A nanobody against an ArsR family transcriptional regulator

The nanobody covered a largely helical surface of an ArsR family transcriptional regulator from Burkholderiaceae, a patch of leucine, alanine and phenylalanine side chains bordered by acidic ones. No binding was measured, and every structure and effect described here is a computed prediction.

Target sequence: MNLALAILKTLEENKSPHLSEFDIEGALKNAFDLSNRSVGYHLNLLADANLVRSMGTDWRLTWDGHEFLKSATPNAFEDT

Starting nanobody sequence: QVQLVETGGGLVQPGGSLRLSCTASGFTIERKLMTWYRQAPGKQRELVAVILEAAGLINYTDSVRGRFTISRDNTKNMVYLQMNSLKPEDTAVYYCNVFRGSSWGQGTQVTVSS

Here is the predicted structure of the unmutated complex.
């Protein structure tokens, strides 16, 4: 699974309104090599695409982020 | 002002190939989630492929996976759709856009018919 997609799914699955970068890293560290600033880098790219929004130190899905996941879920993401 | 111009459509036999191009102006595509959609007569517009290259996000609707390839050229501000093994079911007007964008081009017609 691609790291950017995994970040989006982590934010969707959590019942809290938003998560910190640290929380997201903690959720994903067993599935990904998170050396360097991989999660933070991807969060900023996803924000530029309007799929997530920064809430101070926390991050949440935007409406577009939810809609993207709804459209993408049956089409498993590929690293290509 | 956001503008999108789709080209490369045409009439092709089943099993054939076409390469669609999309020229974007009024914004840079490098950090945008760029999408190809299609609309067949009498149907709603549907998502075909998406790309956010910098984040490694590339995905396809199931009916085109393995046959279509989305790509981009950031220096030309262009998005492409390589369509191989075309089927009559792929007949539609193809549009590119930013994901959930509201500005649409005229699209490019793809017709797959014997």
């Amino acid at each position: 699974m691609n790291l950017a997609l995994a970040i989006l799914k982590t934010l969707e699955e959590n019942k809290s309104p938003h998560l910190s970068e640290f929380d997201i890293e903690g959720a994903l560290k067993n599935a990904f090599d998170l050396s360097n600033r991989s999660v933070g880098y991807h969060l900023n790219l996803l924000a530029d695409a309007n799929l997530v929004r920064s809430m101070g130190t926390d991050w949440r899905l935007t409406w577009d982020g939810h809609e993207f996941l709804k459209s993408a879920t049956p089409n498993a993401f590929e690293d290509t | 002002q956001v503008q999108l111009v789709e080209t490369g459509g045409g009439l092709v036999q089943p099993g054939g190939s076409l390469r669609l191009s999309c020229t974007a102006s009024g914004f840079t595509i490098e950090r945008k989630l760029m999408t190809w959609y299609r609309q067949a007569p009498g149907k709603q517009r549907e998502l075909v492929a998406v790309i956010l290259e910098a984040a490694g996000l590339i995905n396809y609707t199931d009916s085109v996976r393995g046959r279509f390839t989305i790509s981009r050229d950031n220096t030309k501000n262009m998005v492409y759709l390589q369509m191989n093994s075309l089927k009559p079911e792929d007949t539609a007007v193809y549009y590119c856009n930013v994901f959930r964008g509201s500005s649409w081009g005229q699209g490019t017609q793809v017709t797959v018919s014997s």

Residues are numbered sequentially along each chain, without an antibody numbering scheme. At the start, the binder's CDR1 loop paired Arg31 with target Asp48 and laid Leu33 on target Leu51 and Phe68. CDR2 lay against target Leu45 and the N-terminal residues, while CDR3 set Phe99 on target Glu67 and Phe68 and paired Arg100 with target Asp64. Each step was made on the best design so far and compared with it.

The first step, Ile58 to Asn with Asn59 to Leu, was predicted to spare affinity for the target. Position 58 only grazed the target either way. Leu59 gave up hydrogen bonds to the backbone of target Ala72 and Asn75 but rested on Phe68, perhaps an even trade. The starting design was retained.

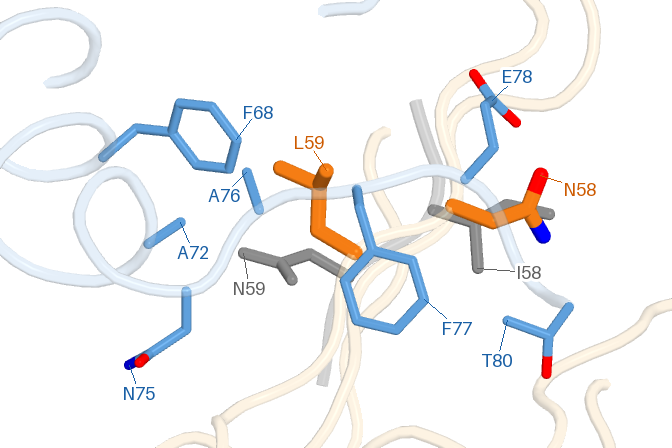
Ile58 to Asn and Asn59 to Leu, with old side chains in gray, new ones in orange and target residues, including Phe68, Ala72 and Asn75, in blue. Throughout, dashed lines are the polar contacts of just the one model drawn; the description keeps to bonds found in a majority of the models.

Next came Leu33 to Ser, Leu57 to Arg, Asn59 to Asp and Arg100 to Asp, and the predicted consequence was a large loss of binding. The variant could not be placed reliably on the target. It lacked two leucines that had touched target Phe68 and carried an acid where arginine had paired with target Asp64, and any of these changes could have hurt.

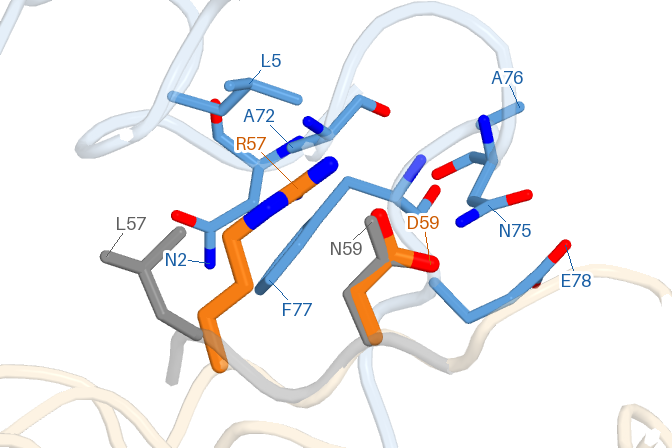
Leu57 to Arg and Asn59 to Asp near target Asn2, Leu5, Ala72 and Asn75, with the variant laid onto the earlier design's pose.

Together, Lys32 to Ser, Ile58 to Thr, Arg100 to Gly and Gly101 to Asn made the modelled binder stick far less tightly. No dependable pose emerged. Of the four original residues, only Arg100 had made substantial contact, so its salt bridge to target Asp64 was a suspect, though untested alone.

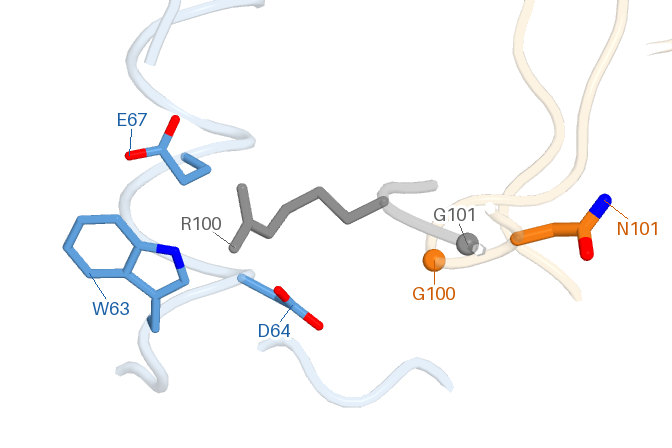
Arg100 to Gly and Gly101 to Asn beside target Trp63, Asp64 and Glu67.

Leu57 to Met appeared inconsequential for predicted binding. Methionine, similarly nonpolar but more flexible, still lay against target Ala4, Leu5 and Phe68, and exchanged a contact with Phe77 for one with Asn2. It was not kept.

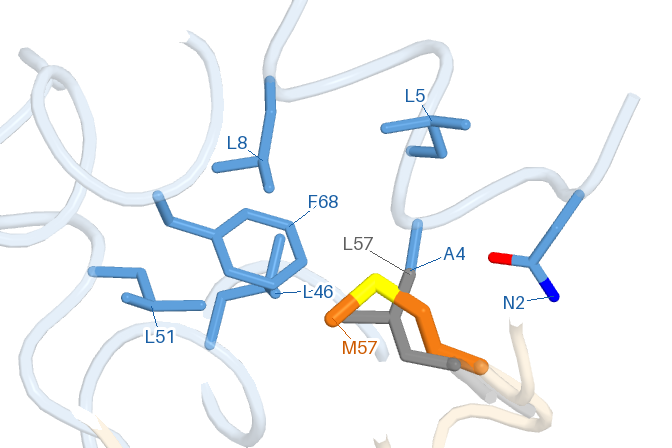
Leu57 to Met among target Asn2, Ala4, Leu5 and Phe68.

When Ala54 to Gly, Gly56 to Tyr, Leu57 to Val and Asn59 to Phe were introduced, predicted binding improved. The pose shifted. Gly56 had offered only a backbone hydrogen bond to target Asn2, whereas Tyr56 lay against Asn2, Ala4, His42 and Leu45 and hydrogen-bonded to His42 and the Ala4 backbone. Phe59 rested on target Ala72, and Gly54 lost alanine's contact with target Leu45.

Val57 withdrew from the nonpolar patch around target Ala4, Leu5 and Phe68, and binder Ile58 moved onto it, while binder Leu52 reached target Leu46. Tyrosine's combination of a broad ring and a hydroxyl plausibly suited its partly polar surroundings, but credit could not be divided among the four replacements. This became the best design so far.

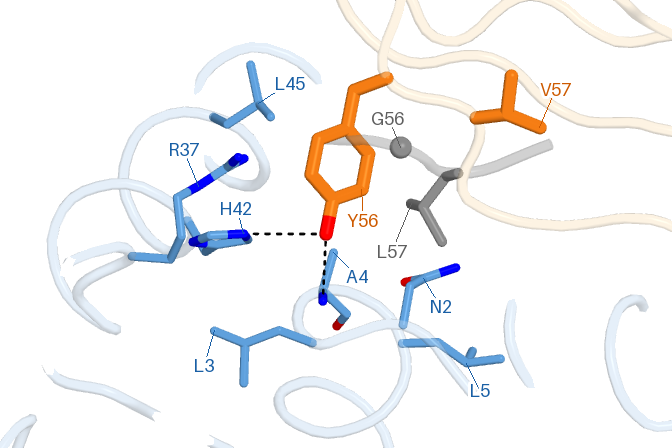
Gly56 to Tyr and Leu57 to Val near target Asn2, Ala4, His42 and Leu45.

With Glu53 to Asp and Ile58 to Leu in the binder, computed affinity rose. The shorter Asp53 lost most of its contact with target Leu45. Leu58 kept isoleucine's backbone hydrogen bond to target Asn2 and its contacts with Ala4, Leu5 and Phe68, and also reached Leu8. Leucine branches farther from the backbone and may have fitted this pocket better, although it was not tested separately. Both replacements were carried forward.

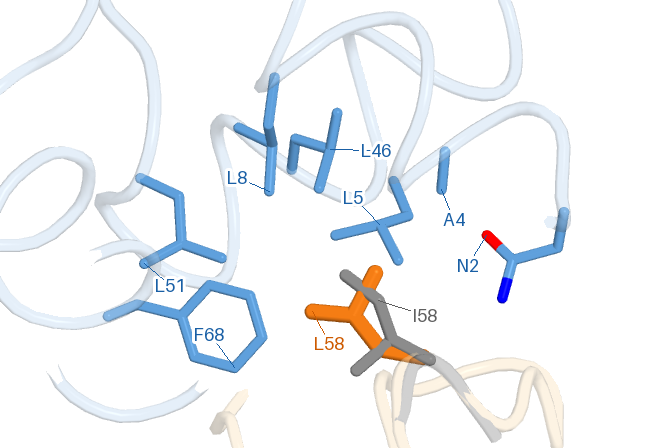
Ile58 to Leu among target Ala4, Leu5, Leu8 and Phe68.

Val57 to Gly with Phe99 to Leu was predicted to compromise affinity severely, and the complex had no well-defined arrangement. Val57 had bonded to target Asn2 through its backbone, which glycine may have loosened. Leucine may also have been too small to cover target Asp64, Glu67 and Phe68 as the Phe99 ring had.

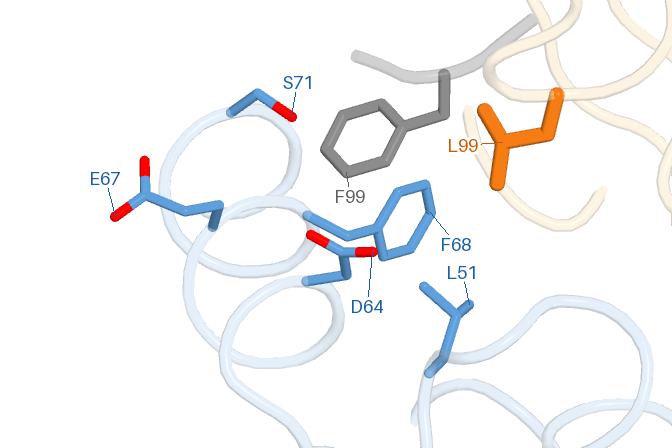
Phe99 to Leu beside target Leu51, Asp64, Glu67 and Phe68.

For Leu58 to Phe, the computed result was a large loss of binding. The ring kept leucine's contacts and added target Leu46 and Leu51, but neighboring interactions gave way. Binder Leu52 left target Leu46, Tyr56 lost a hydrogen bond to the target Leu3 backbone, and Phe59 left target Phe68. The ring was probably too bulky to enter the pocket without displacing the rest of the loop.

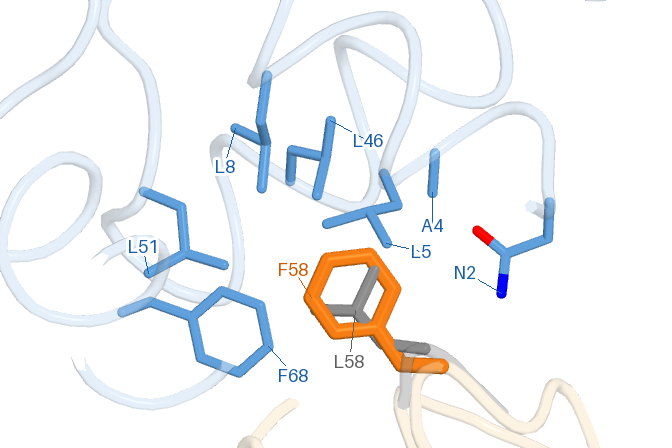
Leu58 to Phe among target Leu5, Leu8, Leu46, Leu51 and Phe68.

Arg31 to Tyr left the binder sticking about as before in the prediction, and was not adopted. Both side chains lay against target Asp48, although binder Tyr56 lost its bond to the target Leu3 backbone. Arg31 no longer formed its original salt bridge in this pose, which may explain why its charge was dispensable.

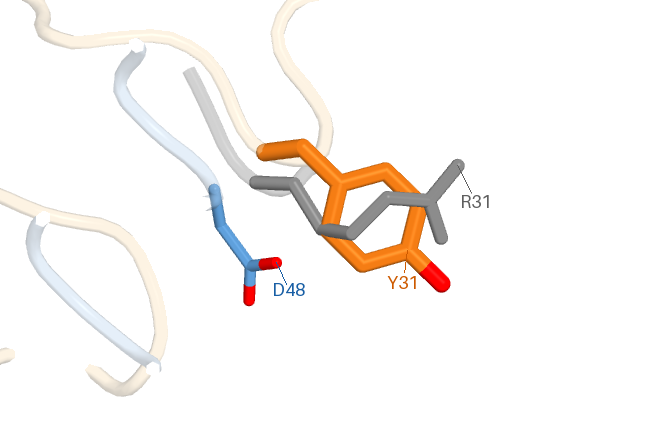
Arg31 to Tyr beside target Asp48.

Val50 to Ala appeared beneficial to predicted binding. Alanine still touched target Phe68, and binder Leu33 and the framework residue Leu47 now reached that ring too. Binder Arg31 also gained a backbone-to-backbone hydrogen bond with target Ala49. Removing two methyl groups seemingly let the surrounding surface settle closer. This variant became the best design so far.

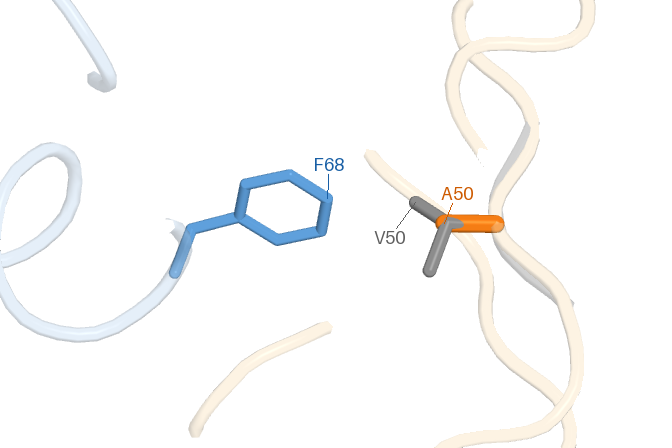
Val50 to Ala beside target Phe68.

When Leu52 to Ser, Tyr56 to Trp, Leu58 to Phe and Phe59 to Trp were combined, modelled binding weakened greatly. No trustworthy pose was found. Serine removed the side chain that had covered target Leu45 and Leu46, and three larger rings probably crowded the interface. Phe58 had already fared poorly alone, so little could be concluded about the others.

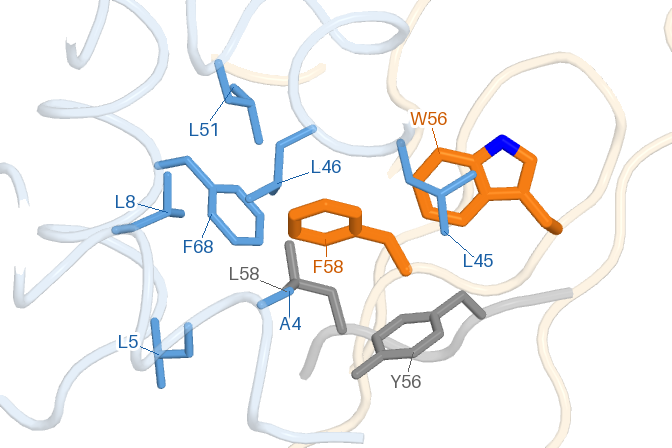
Leu58 to Phe and Tyr56 to Trp near target Ala4, Leu5, Leu8, Leu45 and Phe68.

With Arg31 to Phe and Arg100 to Gln, predicted affinity held. Phe31 preserved the contact with target Asp48 and the backbone bond to Ala49. Gln100 still touched target Asp64 but lost arginine's salt bridges to Asp64 and Glu67. Those bridges therefore seemed unnecessary in this design, perhaps because water competes well for charges at the rim of an interface. Neither replacement was kept.

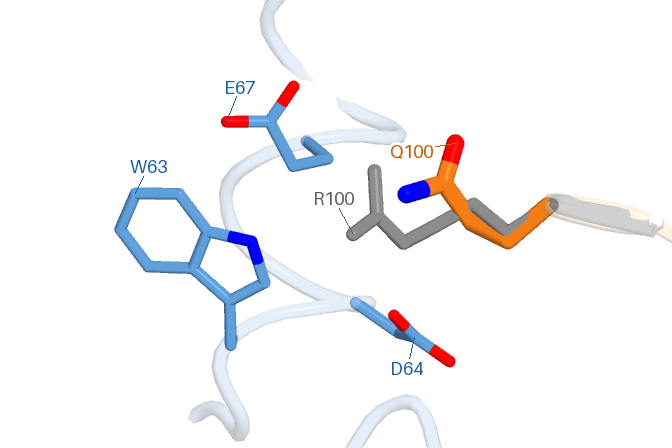
Arg100 to Gln beside target Trp63, Asp64 and Glu67.

Asp53 to Ala, Tyr56 to Gly, Val57 to Leu and Phe59 to Asn were predicted to compromise affinity heavily. Three of these restored starting residues. Gly56 only brushed target Asn2, forfeiting tyrosine's packing and hydrogen bonds, and Asn59 touched target Leu5 and Ala72 but not Phe68. Ala53 and Leu57 made little contact, and binder Arg31 and Leu58 both lost their backbone bonds to the target. The missing rings were a likely cause, though neither was isolated.

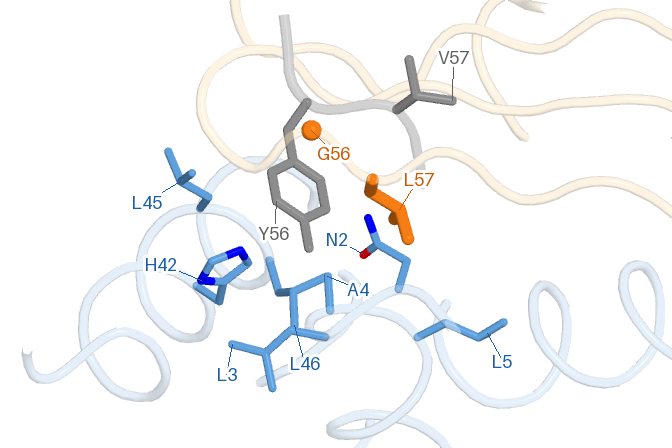
Tyr56 to Gly and Val57 to Leu near target Asn2, Ala4, His42 and Leu45.

The modelled consequence of Leu33 to Arg was a loss of binding. Arginine touched target Ala49 and Leu51 but no longer Phe68. The binder also lost the backbone bond from Arg31 to target Ala49, along with contacts from Leu52 to target Leu46 and from Phe99 to target Leu51. A long, charged side chain apparently fitted this nonpolar spot poorly and disturbed its neighbors.

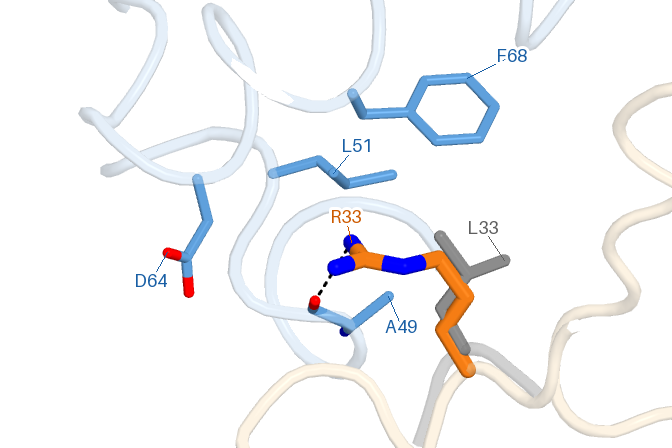
Leu33 to Arg near target Ala49, Leu51 and Phe68.

Lys32 to Pro, Ala50 to Leu, Phe99 to Tyr and Arg100 to Lys made the binder stick much less tightly in the prediction. Its position on the target was uncertain, leaving no contacts to compare. Leu50 added bulk beside target Phe68, where trimming had helped, but proline could also have distorted CDR1, and the two CDR3 replacements could not be cleared.

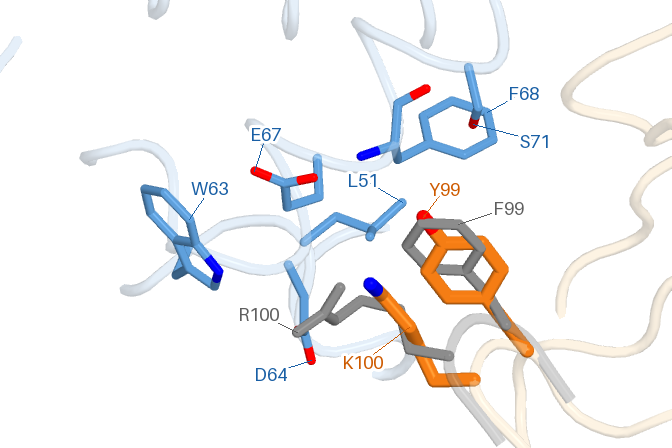
Phe99 to Tyr and Arg100 to Lys beside target Leu51, Asp64, Glu67 and Phe68.

Arg31 to Phe with Leu58 to Glu appeared highly detrimental to predicted binding, and gave no reliable complex. Phe31 had been tolerated earlier, so suspicion fell on Glu58, which would bring a charge into the nonpolar pocket lined by target Leu5, Leu8 and Phe68.

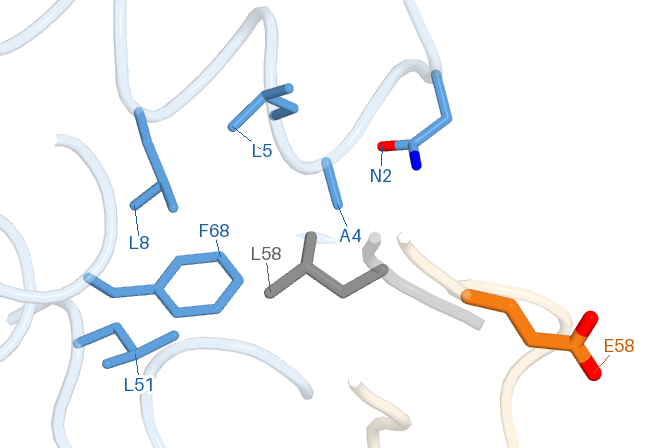
Leu58 to Glu among target Ala4, Leu5, Leu8 and Phe68.

When Leu58 to Asp was introduced alone, computed binding weakened sharply. Aspartate kept the backbone hydrogen bond to target Asn2 but lost all packing against Ala4, Leu5, Leu8 and Phe68. New contacts elsewhere, including binder Val57 on target Leu45, did not compensate. A short, charged side chain presumably could neither fill the pocket nor shed its water cheaply.

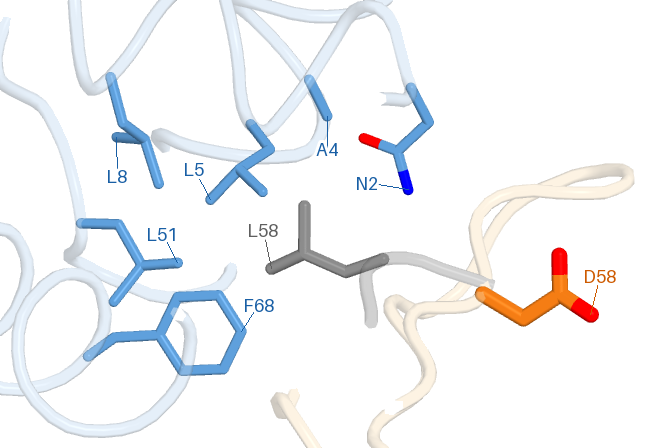
Leu58 to Asp near target Asn2, Leu5, Leu8 and Phe68.

With Tyr56 to Phe and Leu58 to Ile, predicted affinity fell steeply. Lacking the hydroxyl, Phe56 lay against target Tyr41 and Leu45 and made none of tyrosine's hydrogen bonds to Asn2 or the Leu3 and Ala4 backbone. Ile58 fell short of target Leu8, and binder Phe59 lost target Phe68. Isoleucine had served in an earlier best design, which pointed toward the hydroxyl without proving its role.

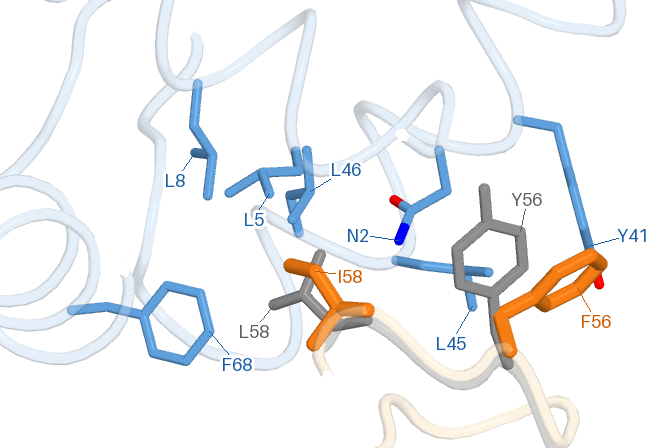
Leu58 to Ile and Tyr56 to Phe near target Leu5, Leu8, Tyr41, Leu45 and Phe68.

Leu52 to Phe, Tyr56 to Phe, Phe99 to Ser and Arg100 to Val were predicted to compromise affinity greatly. The pose shifted, with Phe52 still on target Leu45 and Leu46 but Phe56 again making no hydrogen bonds. Ser99 retained almost none of the ring's packing, and Val100 touched target Asp64, Glu67 and Phe68 without salt bridges. Binder Arg31 lost target Asp48 and Ala49 as well. Any of several changes could have been responsible.

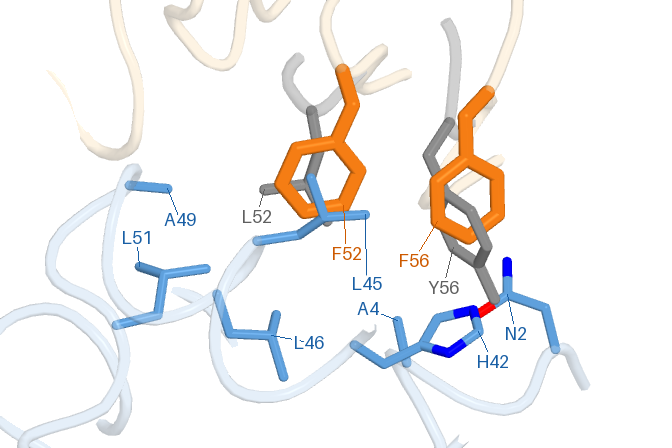
Tyr56 to Phe and Leu52 to Phe near target Ala4, His42, Leu45 and Leu46.

The best design overall was the one obtained with Val50 to Ala. It also carried Glu53 to Asp, Ala54 to Gly, Gly56 to Tyr, Leu57 to Val, Ile58 to Leu and Asn59 to Phe, so every retained replacement lay in CDR2. Its interface was modelled with confidence, and it was predicted to bind far better than the starting design.

Final nanobody sequence: QVQLVETGGGLVQPGGSLRLSCTASGFTIERKLMTWYRQAPGKQRELVAAILDGAYVLFYTDSVRGRFTISRDNTKNMVYLQMNSLKPEDTAVYYCNVFRGSSWGQGTQVTVSS

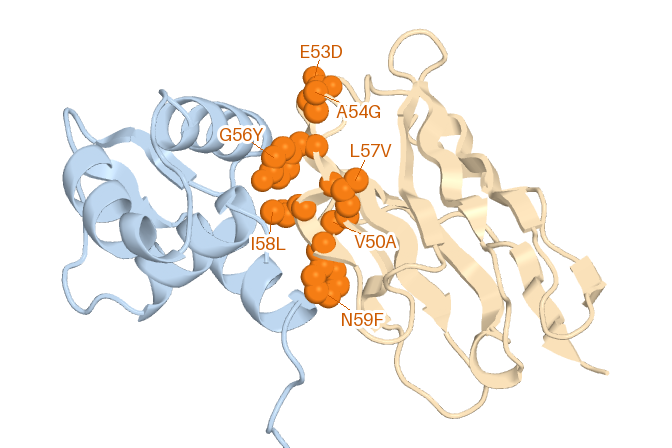
The whole final complex, with the target in pale blue, the binder in pale orange and the side chains that differ from the start as orange spheres.

The predictions favored a close nonpolar fit around target Phe68 and the adjoining pocket of Ala4, Leu5 and Leu8. On the binder, that meant leucine at 58, a small alanine at 50 and leucine at 33, supported by Leu47, Phe59 and Phe99, with Leu52 covering target Leu45 and Leu46. They also favored tyrosine at 56, packed against target His42 and Leu45 and hydrogen-bonded to the target's N-terminal residues, although the evidence for positions 52, 56, 59 and 99 came only from combined replacements. The rim was more forgiving, accepting aromatic rings at binder position 31 and glutamine at 100. The predictions argued against an acid or a bulky ring at 58 and arginine at 33, and more tentatively against added bulk at 50, loss of the hydroxyl at 56 or a smaller side chain at 99.